# Mutating a nanobody against an MmcQ/YjbR family protein

The target was an MmcQ/YjbR family DNA-binding protein from Actinomycetes.

Target sequence: MDEQQLQQVAHDTATALPGVTFEHRTNPNWETYKVAGKVFLLMTDLPGHAVVTVKADPRDAVALREQYEEISAGYHTDKRHWVSAAAGPGIDDTLIRGLVTDSYGLVVDKLPKTARPTTTPSDTGRTS

Starting nanobody, numbered sequentially along the chain: EVQLVESGGGLVQAGGSLRLSCVASGIDLYDSILAWYRQPPGNERDWVATIGDWGMDYADSVKGRFTVSRDNAKNTLYLQMNSLEPEDTATYYCWDIDDDIWGQGTLVTVSS

Predicted starting complex, target first:
Amino acid sequence: MDEQQLQQVAHDTATALPGVTFEHRTNPNWETYKVAGKVFLLMTDLPGHAVVTVKADPRDAVALREQYEEISAGYHTDKRHWVSAAAGPGIDDTLIRGLVTDSYGLVVDKLPKTARPTTTPSDTGRTS
Amino acid sequence: EVQLVESGGGLVQAGGSLRLSCVASGIDLYDSILAWYRQPPGNERDWVATIGDWGMDYADSVKGRFTVSRDNAKNTLYLQMNSLEPEDTATYYCWDIDDDIWGQGTLVTVSS
Repeated sequence: MDEQQLQQVAHDTATALPGVTFEHRTNPNWETYKVAGKVFLLMTDLPGHAVVTVKADPRDAVALREQYEEISAGYHTDKRHWVSAAAGPGIDDTLIRGLVTDSYGLVVDKLPKTARPTTTPSDTGRTS
Repeated sequence: EVQLVESGGGLVQAGGSLRLSCVASGIDLYDSILAWYRQPPGNERDWVATIGDWGMDYADSVKGRFTVSRDNAKNTLYLQMNSLEPEDTATYYCWDIDDDIWGQGTLVTVSS
């Protein structure tokens, strides 16, 4: 997966999720993706190459960094709950879509029920 | 509303020290990942330091000179800046990464 594919897959995945807004920041040069005002995806090329930065459960973050050379601790963010993915042969579209979707889910799960996007079927008649 | 307000900037001689404060309201600092950035005149914002629940990280250019810390009881983030150099001249911003909220900045001017 090359750098353009990396950022395009992350962008397309994020913007297809319910309730997502994003913003280009000309200073610093970050792209920031939010749900209910909370960030779940950051993109930049500030380290001299494109990186996609997402939240992960700390155990998954450790496992991802151990399994993939292209995945490192979050670039200029929290090193425990965030990971950064760079372009390279070890990553593909499916992995990047999963990382973005999982980050979104972690953020949504921490929202008050009333603030969650409508794609969570909290009122769909499934009895608990 | 979540709000971040920086203070403590000013004019200082090279080799001097300043402590910046960033007071957060509407969020609990314990749950937030906070960063300091700086924007030198005519340049883009550069990362300085990040603090989370379990630790901190620093840009190479400030390691050993700057210390980020927080006081949860006061809901305040600090940046202790020692051995200041003219290259440290910038507007300093705090950023709540989780909430994507920036402060308005505090100017630090280091004269030779």

Every structure and binding outcome described here was predicted by computation, and none was measured.

## Design 1: I97T+D100S

In the binder's CDR3 loop, I97 rested on target T77, while D100 formed salt bridges with target R25 and K34. I97T+D100S was evaluated, and the result was a far looser predicted binder than the parent, here the starting nanobody. No reliable pose emerged. Lost charge pairing or lost hydrophobic contact could have been responsible, and neither mutation was kept.

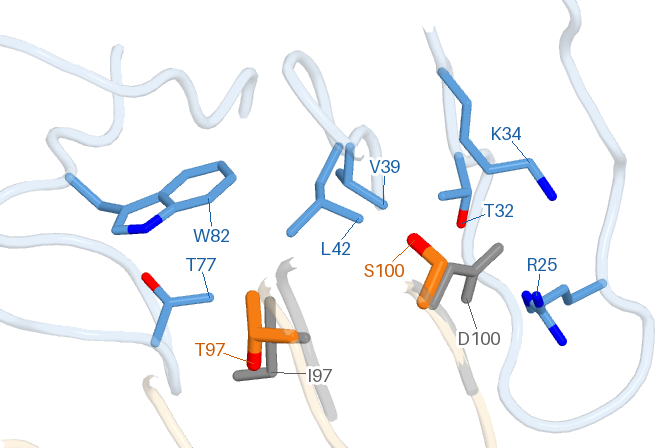
I97T+D100S overlaid on the parent's pose, with old side chains in gray, new ones in orange and target residues, including R25, K34 and T77, in blue. Throughout, dashed lines are the polar contacts of just the one model drawn; only those that persist from model to model count as bonds in the text.

## Design 2: D57N+D100T

Neutral residues replaced D57 in CDR2, which paired with target K79, and D100, which paired with target R25 and K34. Carrying D57N+D100T, the modelled complex appeared much less stable than the parent. The binder could not be placed with confidence, possibly because its charges no longer complemented this basic surface. The pair was discarded.

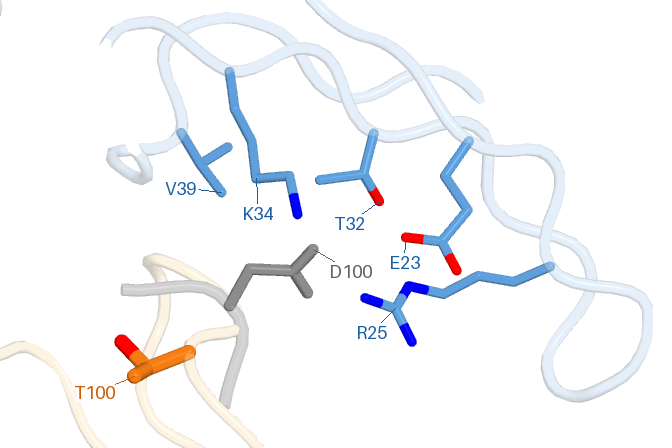
D100T overlaid on the parent's pose, near target E23, R25 and K34.

## Design 3: D98V

Binder D98, in CDR3, made a salt bridge with target K55 and a backbone-to-backbone hydrogen bond with target V39. D98V pushed predicted binding sharply downward and was dropped. No dependable structure showed why. Valine removed the charge, but it also branches next to the backbone and may have hindered the conformation needed for that hydrogen bond.

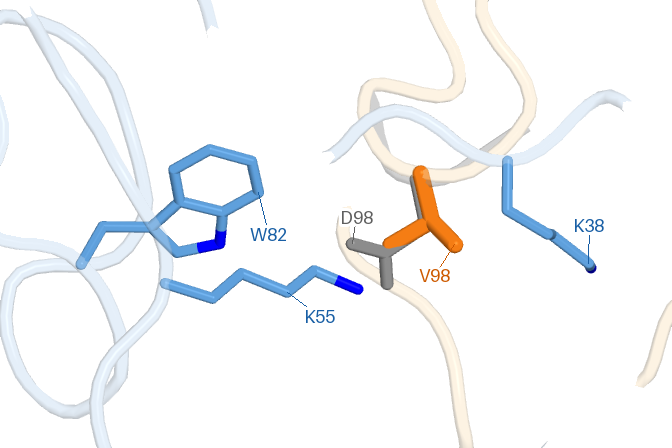
D98V overlaid on the parent's pose, near target K38, K55 and W82.

## Design 4: D99W

The next CDR3 residue, D99, lay against target K38 and formed a salt bridge with it. Predicted affinity for the D99W variant went up, and it became the parent. Tryptophan kept the contact with target K38 and extended to G37. A broad ring can cover both a lysine's hydrocarbon stem and the exposed backbone of a glycine, which probably outweighed the lost ion pair.

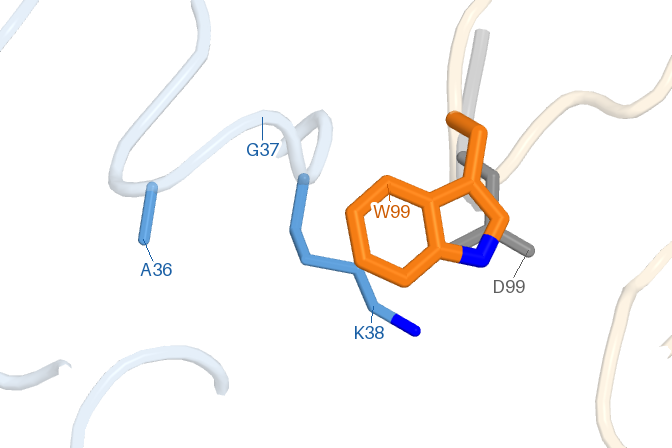
D99W beside target A36, G37 and K38.

## Design 5: I33Y+W99L

Binder I33, in CDR1, touched target D78 and W82, and W99 covered target G37 and K38. The I33Y+W99L variant, set against the parent, was predicted to bind far more weakly. Tyrosine met target H81 instead, and leucine reached only K38. Binder I97 gained target W82, but framework contacts with target N27 and P28 were lost. The bulkier tyrosine may have shifted the binder, though either mutation could have contributed. Neither was retained.

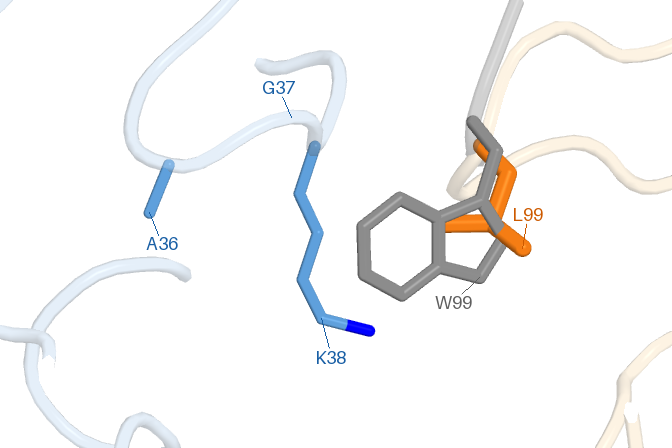
W99L beside target A36, G37 and K38.

## Design 6: D57E+W99Y

This design lengthened binder D57, the partner of target K79, and shrank the W99 ring lying over target G37 and K38. For D57E+W99Y, predicted binding deteriorated greatly, so the parent stayed. Glutamate touched target K79 without a salt bridge, tyrosine missed G37, and binder W95 lost target L42. Conserving charge and aromatic character was apparently insufficient to conserve the fit.

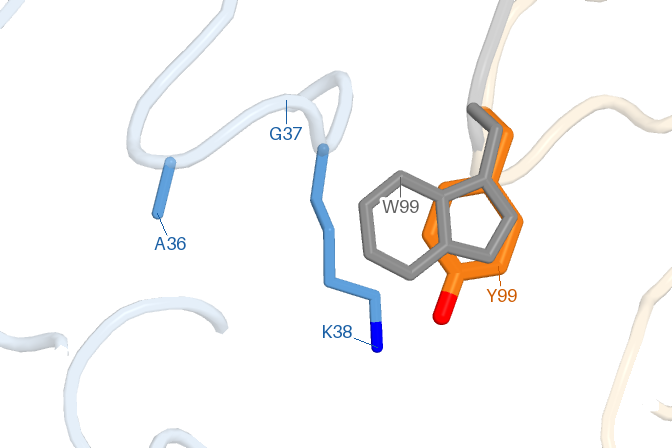
W99Y beside target A36, G37 and K38.

## Design 7: T50D

In CDR2, T50 hydrogen-bonded to the backbone of target H76 and leaned on T77. The mutation under evaluation was T50D, and it gave a much looser predicted binder, which was set aside. Aspartate lost those contacts and sat against target D78, where like charges probably repelled. Packing on target P28 and L42 also disappeared, suggesting that the disturbance spread across the interface.

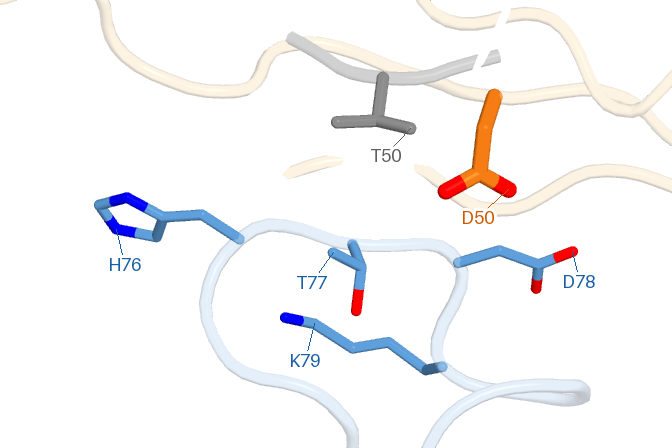
T50D beside target H76, T77, D78 and K79.

## Design 8: W95A+W99F

Both CDR3 tryptophans were replaced: W95, which lay against target W30 and L42, and W99, against target G37 and K38. With W95A+W99F, the computed complex appeared far less stable than the parent and was rejected. Alanine made no lasting contact, and phenylalanine reached only target K38. Binder Y37 traded target P28 for the H76 backbone, among other rearrangements, as though the binder had resettled after losing aromatic bulk.

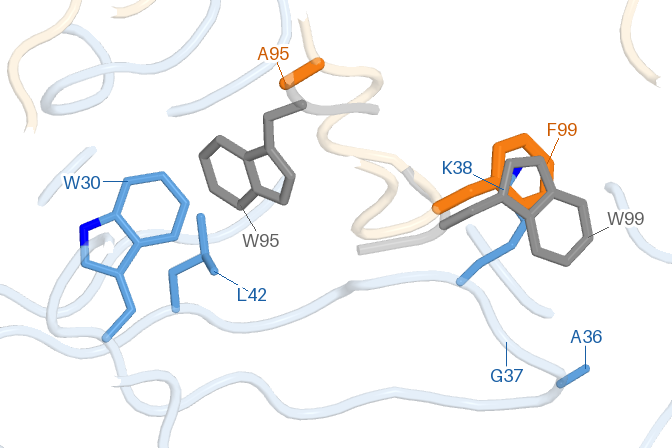
W95A+W99F with target W30, G37, K38 and L42.

## Design 9: D98G

Glycine removed the side chain of binder D98, which paired with target K55 while its backbone bonded to target V39. D98G left predicted binding essentially where it was, and the parent kept aspartate. The backbone hydrogen bond survived without the salt bridge. The charge therefore seemed dispensable, and valine's earlier penalty more likely arose from shape, although that design had a different parent.

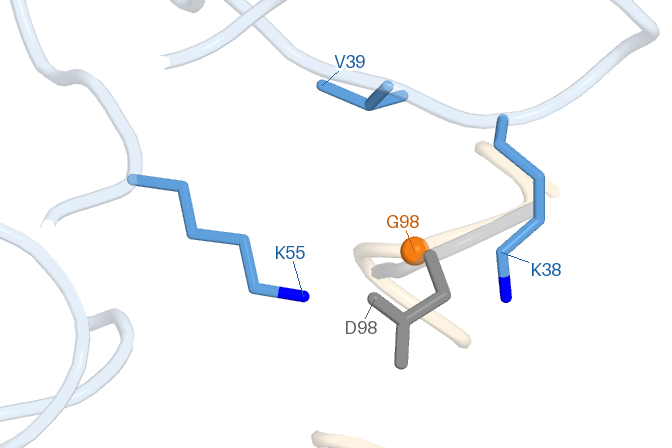
D98G beside target K38, V39 and K55.

## Design 10: W95M+W99F

Methionine replaced binder W95, the neighbour of target W30 and L42, while phenylalanine again replaced W99 over target G37 and K38. Predicted affinity for W95M+W99F fell steeply, and both tryptophans stayed. No trustworthy pose was found. A flexible hydrophobic chain may have been a poor substitute for a flat ring, but its effect could not be separated from that of W99F.

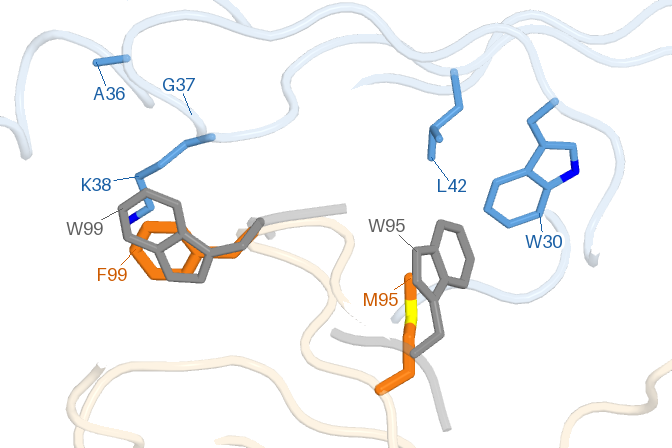
W95M+W99F with target W30, G37, K38 and L42.

## Design 11: W99A

Here the binder's W99 ring, spanning target G37 and K38, was cut back to a methyl group. Set against the parent, W99A was a far weaker predicted binder and was not kept. Alanine only grazed target K34, G37 and K38. This single mutation supported the inference that the position needed a side chain large enough to cover the patch.

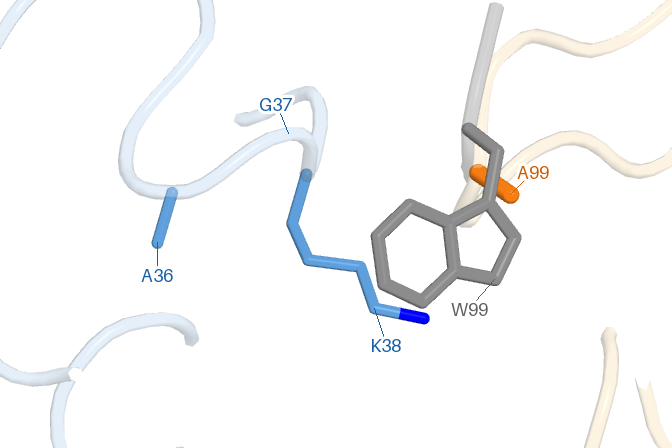
W99A beside target A36, G37 and K38.

## Design 12: D100E

Although close to the target's acidic E23, binder D100 formed salt bridges with target R25 and K34, a hydrogen bond with T32 and a backbone hydrogen bond with R25. For D100E, binding was predicted to deteriorate severely, and aspartate was retained. No convincing pose remained. Because glutamate preserved the charge and added only a methylene group, this polar network probably depended on exact reach.

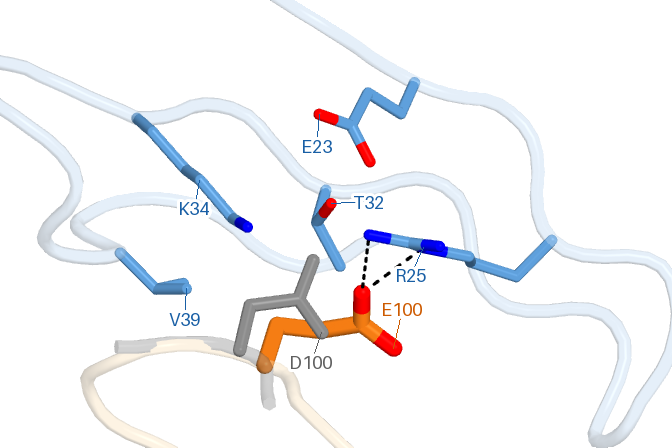
D100E among target E23, R25, T32, K34 and V39.

## Design 13: W99Y

Tyrosine replaced binder W99 over target G37 and K38, this time alone. W99Y pushed predicted binding downward and was dropped. The smaller ring held target K38 but not G37, as leucine and phenylalanine had, so tryptophan's advantage seemed to lie in its span. The decline was milder than with D57E+W99Y, implying that D57E had carried a cost of its own.

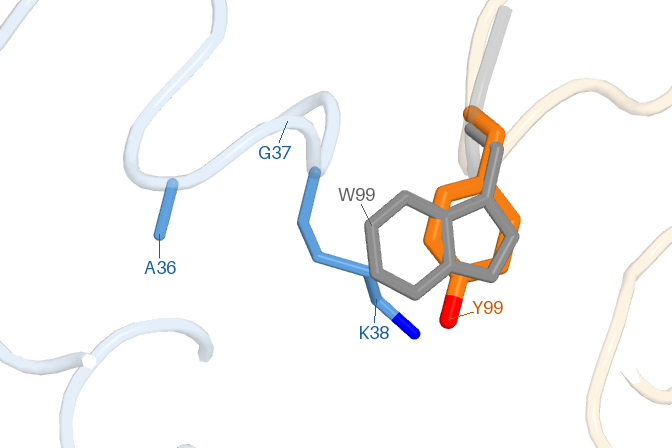
W99Y with target A36, G37 and K38.

## Design 14: W54D

In CDR2, W54 hydrogen-bonded to target D78 and lay across D78, K79 and R80. Predicted affinity for W54D rose, making it the new parent. Aspartate touched target R80, and the neighbouring binder residue D53 gained contact with target H81. Removing the large ring may have let the loop settle more closely. Charge alone was an unconvincing explanation, since the new acid also sat near target D78.

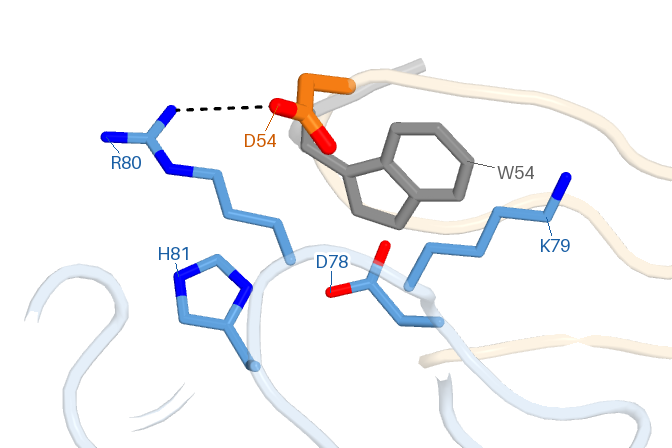
W54D beside target D78, K79, R80 and H81.

## Design 15: D54R+D100E

This design reversed the charge of binder D54, next to target D78 and R80, and lengthened D100, which engaged target R25, T32 and K34. Carrying D54R+D100E, the modelled complex appeared much less stable than the parent and was abandoned. It yielded no reliable pose. D100E alone had already had that effect, so little could be learned about arginine.

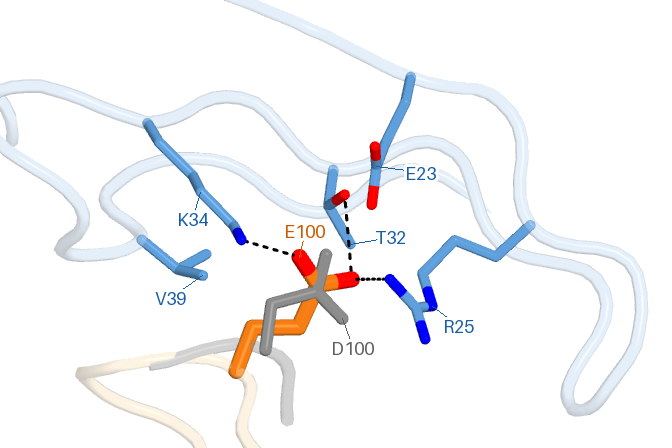
D100E with target E23, R25, T32, K34 and V39.

## Design 16: I33T+D54G

Binder I33 touched target T77, D78 and W82, while D54 touched target R80 near the like-charged D78. Compared with the parent, I33T+D54G was a stronger predicted binder, and both mutations were carried forward.

Threonine stayed against target T77 and D78 and hydrogen-bonded to W82. The backbones of binder G54 and D53 bonded to target D78, and D53 also gained a hydrogen bond to target H81. Glycine probably relieved repulsion and freed the loop while threonine supplied a polar partner, but their contributions were not isolated.

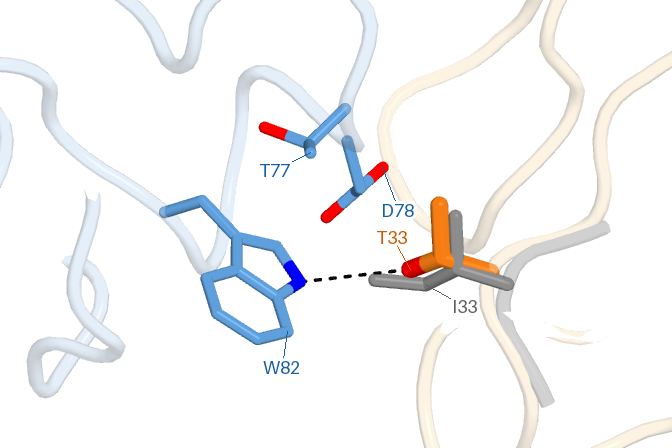
I33T beside target T77, D78 and W82.

## Design 17: D53T

In CDR2, D53 bonded through its backbone to target D78, and both touched and hydrogen-bonded to target H81. For D53T, predicted binding persisted roughly unchanged, and the parent was retained. Threonine preserved the hydrogen bonds, while binder I97 shifted from target T77 to W82. The position seemed to need hydrogen bonding more than negative charge.

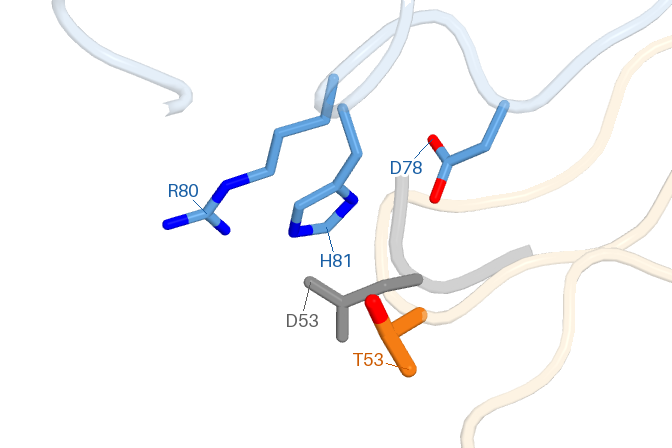
D53T beside target D78, R80 and H81.

## Design 18: G52A

Binder G52, also in CDR2, only brushed target D78. When G52A was evaluated, it was predicted to bind about as tightly as the parent and was not adopted. Alanine rested on target D78 and binder I97 reached target L42, but binder D53 lost its hydrogen bonds to target D78 and H81. The gains and losses may have cancelled.

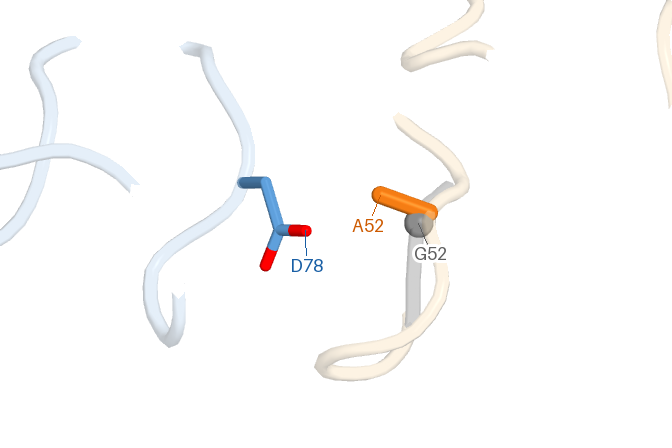
G52A beside target D78.

## The final design: I33T+W54G+D99W

Design 16 was the best overall. It had a confidently modelled interface and was predicted to bind far better than the starting nanobody.

Final sequence: EVQLVESGGGLVQAGGSLRLSCVASGIDLYDSTLAWYRQPPGNERDWVATIGDGGMDYADSVKGRFTVSRDNAKNTLYLQMNSLEPEDTATYYCWDIDWDIWGQGTLVTVSS

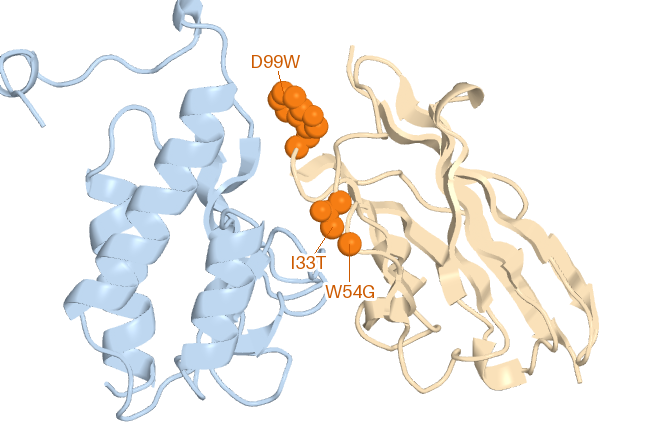
The whole final complex, with the target in pale blue, the binder in pale orange and the I33T+W54G+D99W mutations as orange spheres.

## What the predictions favored

In CDR3, the predictions favored aspartate at 100, sized to meet target R25, T32 and K34, and tryptophan at 99, broad enough to cover target G37 and K38. Position 98 seemed to contribute through its backbone bond to target V39. Binder W95 lay on target W30 and L42, although its importance was tested only in paired mutations.

Along the target's H76 to W82 stretch, the favored binder residues were small or polar: threonine at 33 and 50, a hydrogen-bonding residue at 53, glycine at 54, and aspartate at 57 facing target K79. The unmutated framework residues Y37, Q39, R45, W47 and W102 completed the interface against target N27, P28, W30 and H76.

The changes to avoid, by these predictions, were a longer acid at binder position 100 and probably at 57, a smaller side chain at 99, branched valine at 98, and an acid at 50 beside target D78.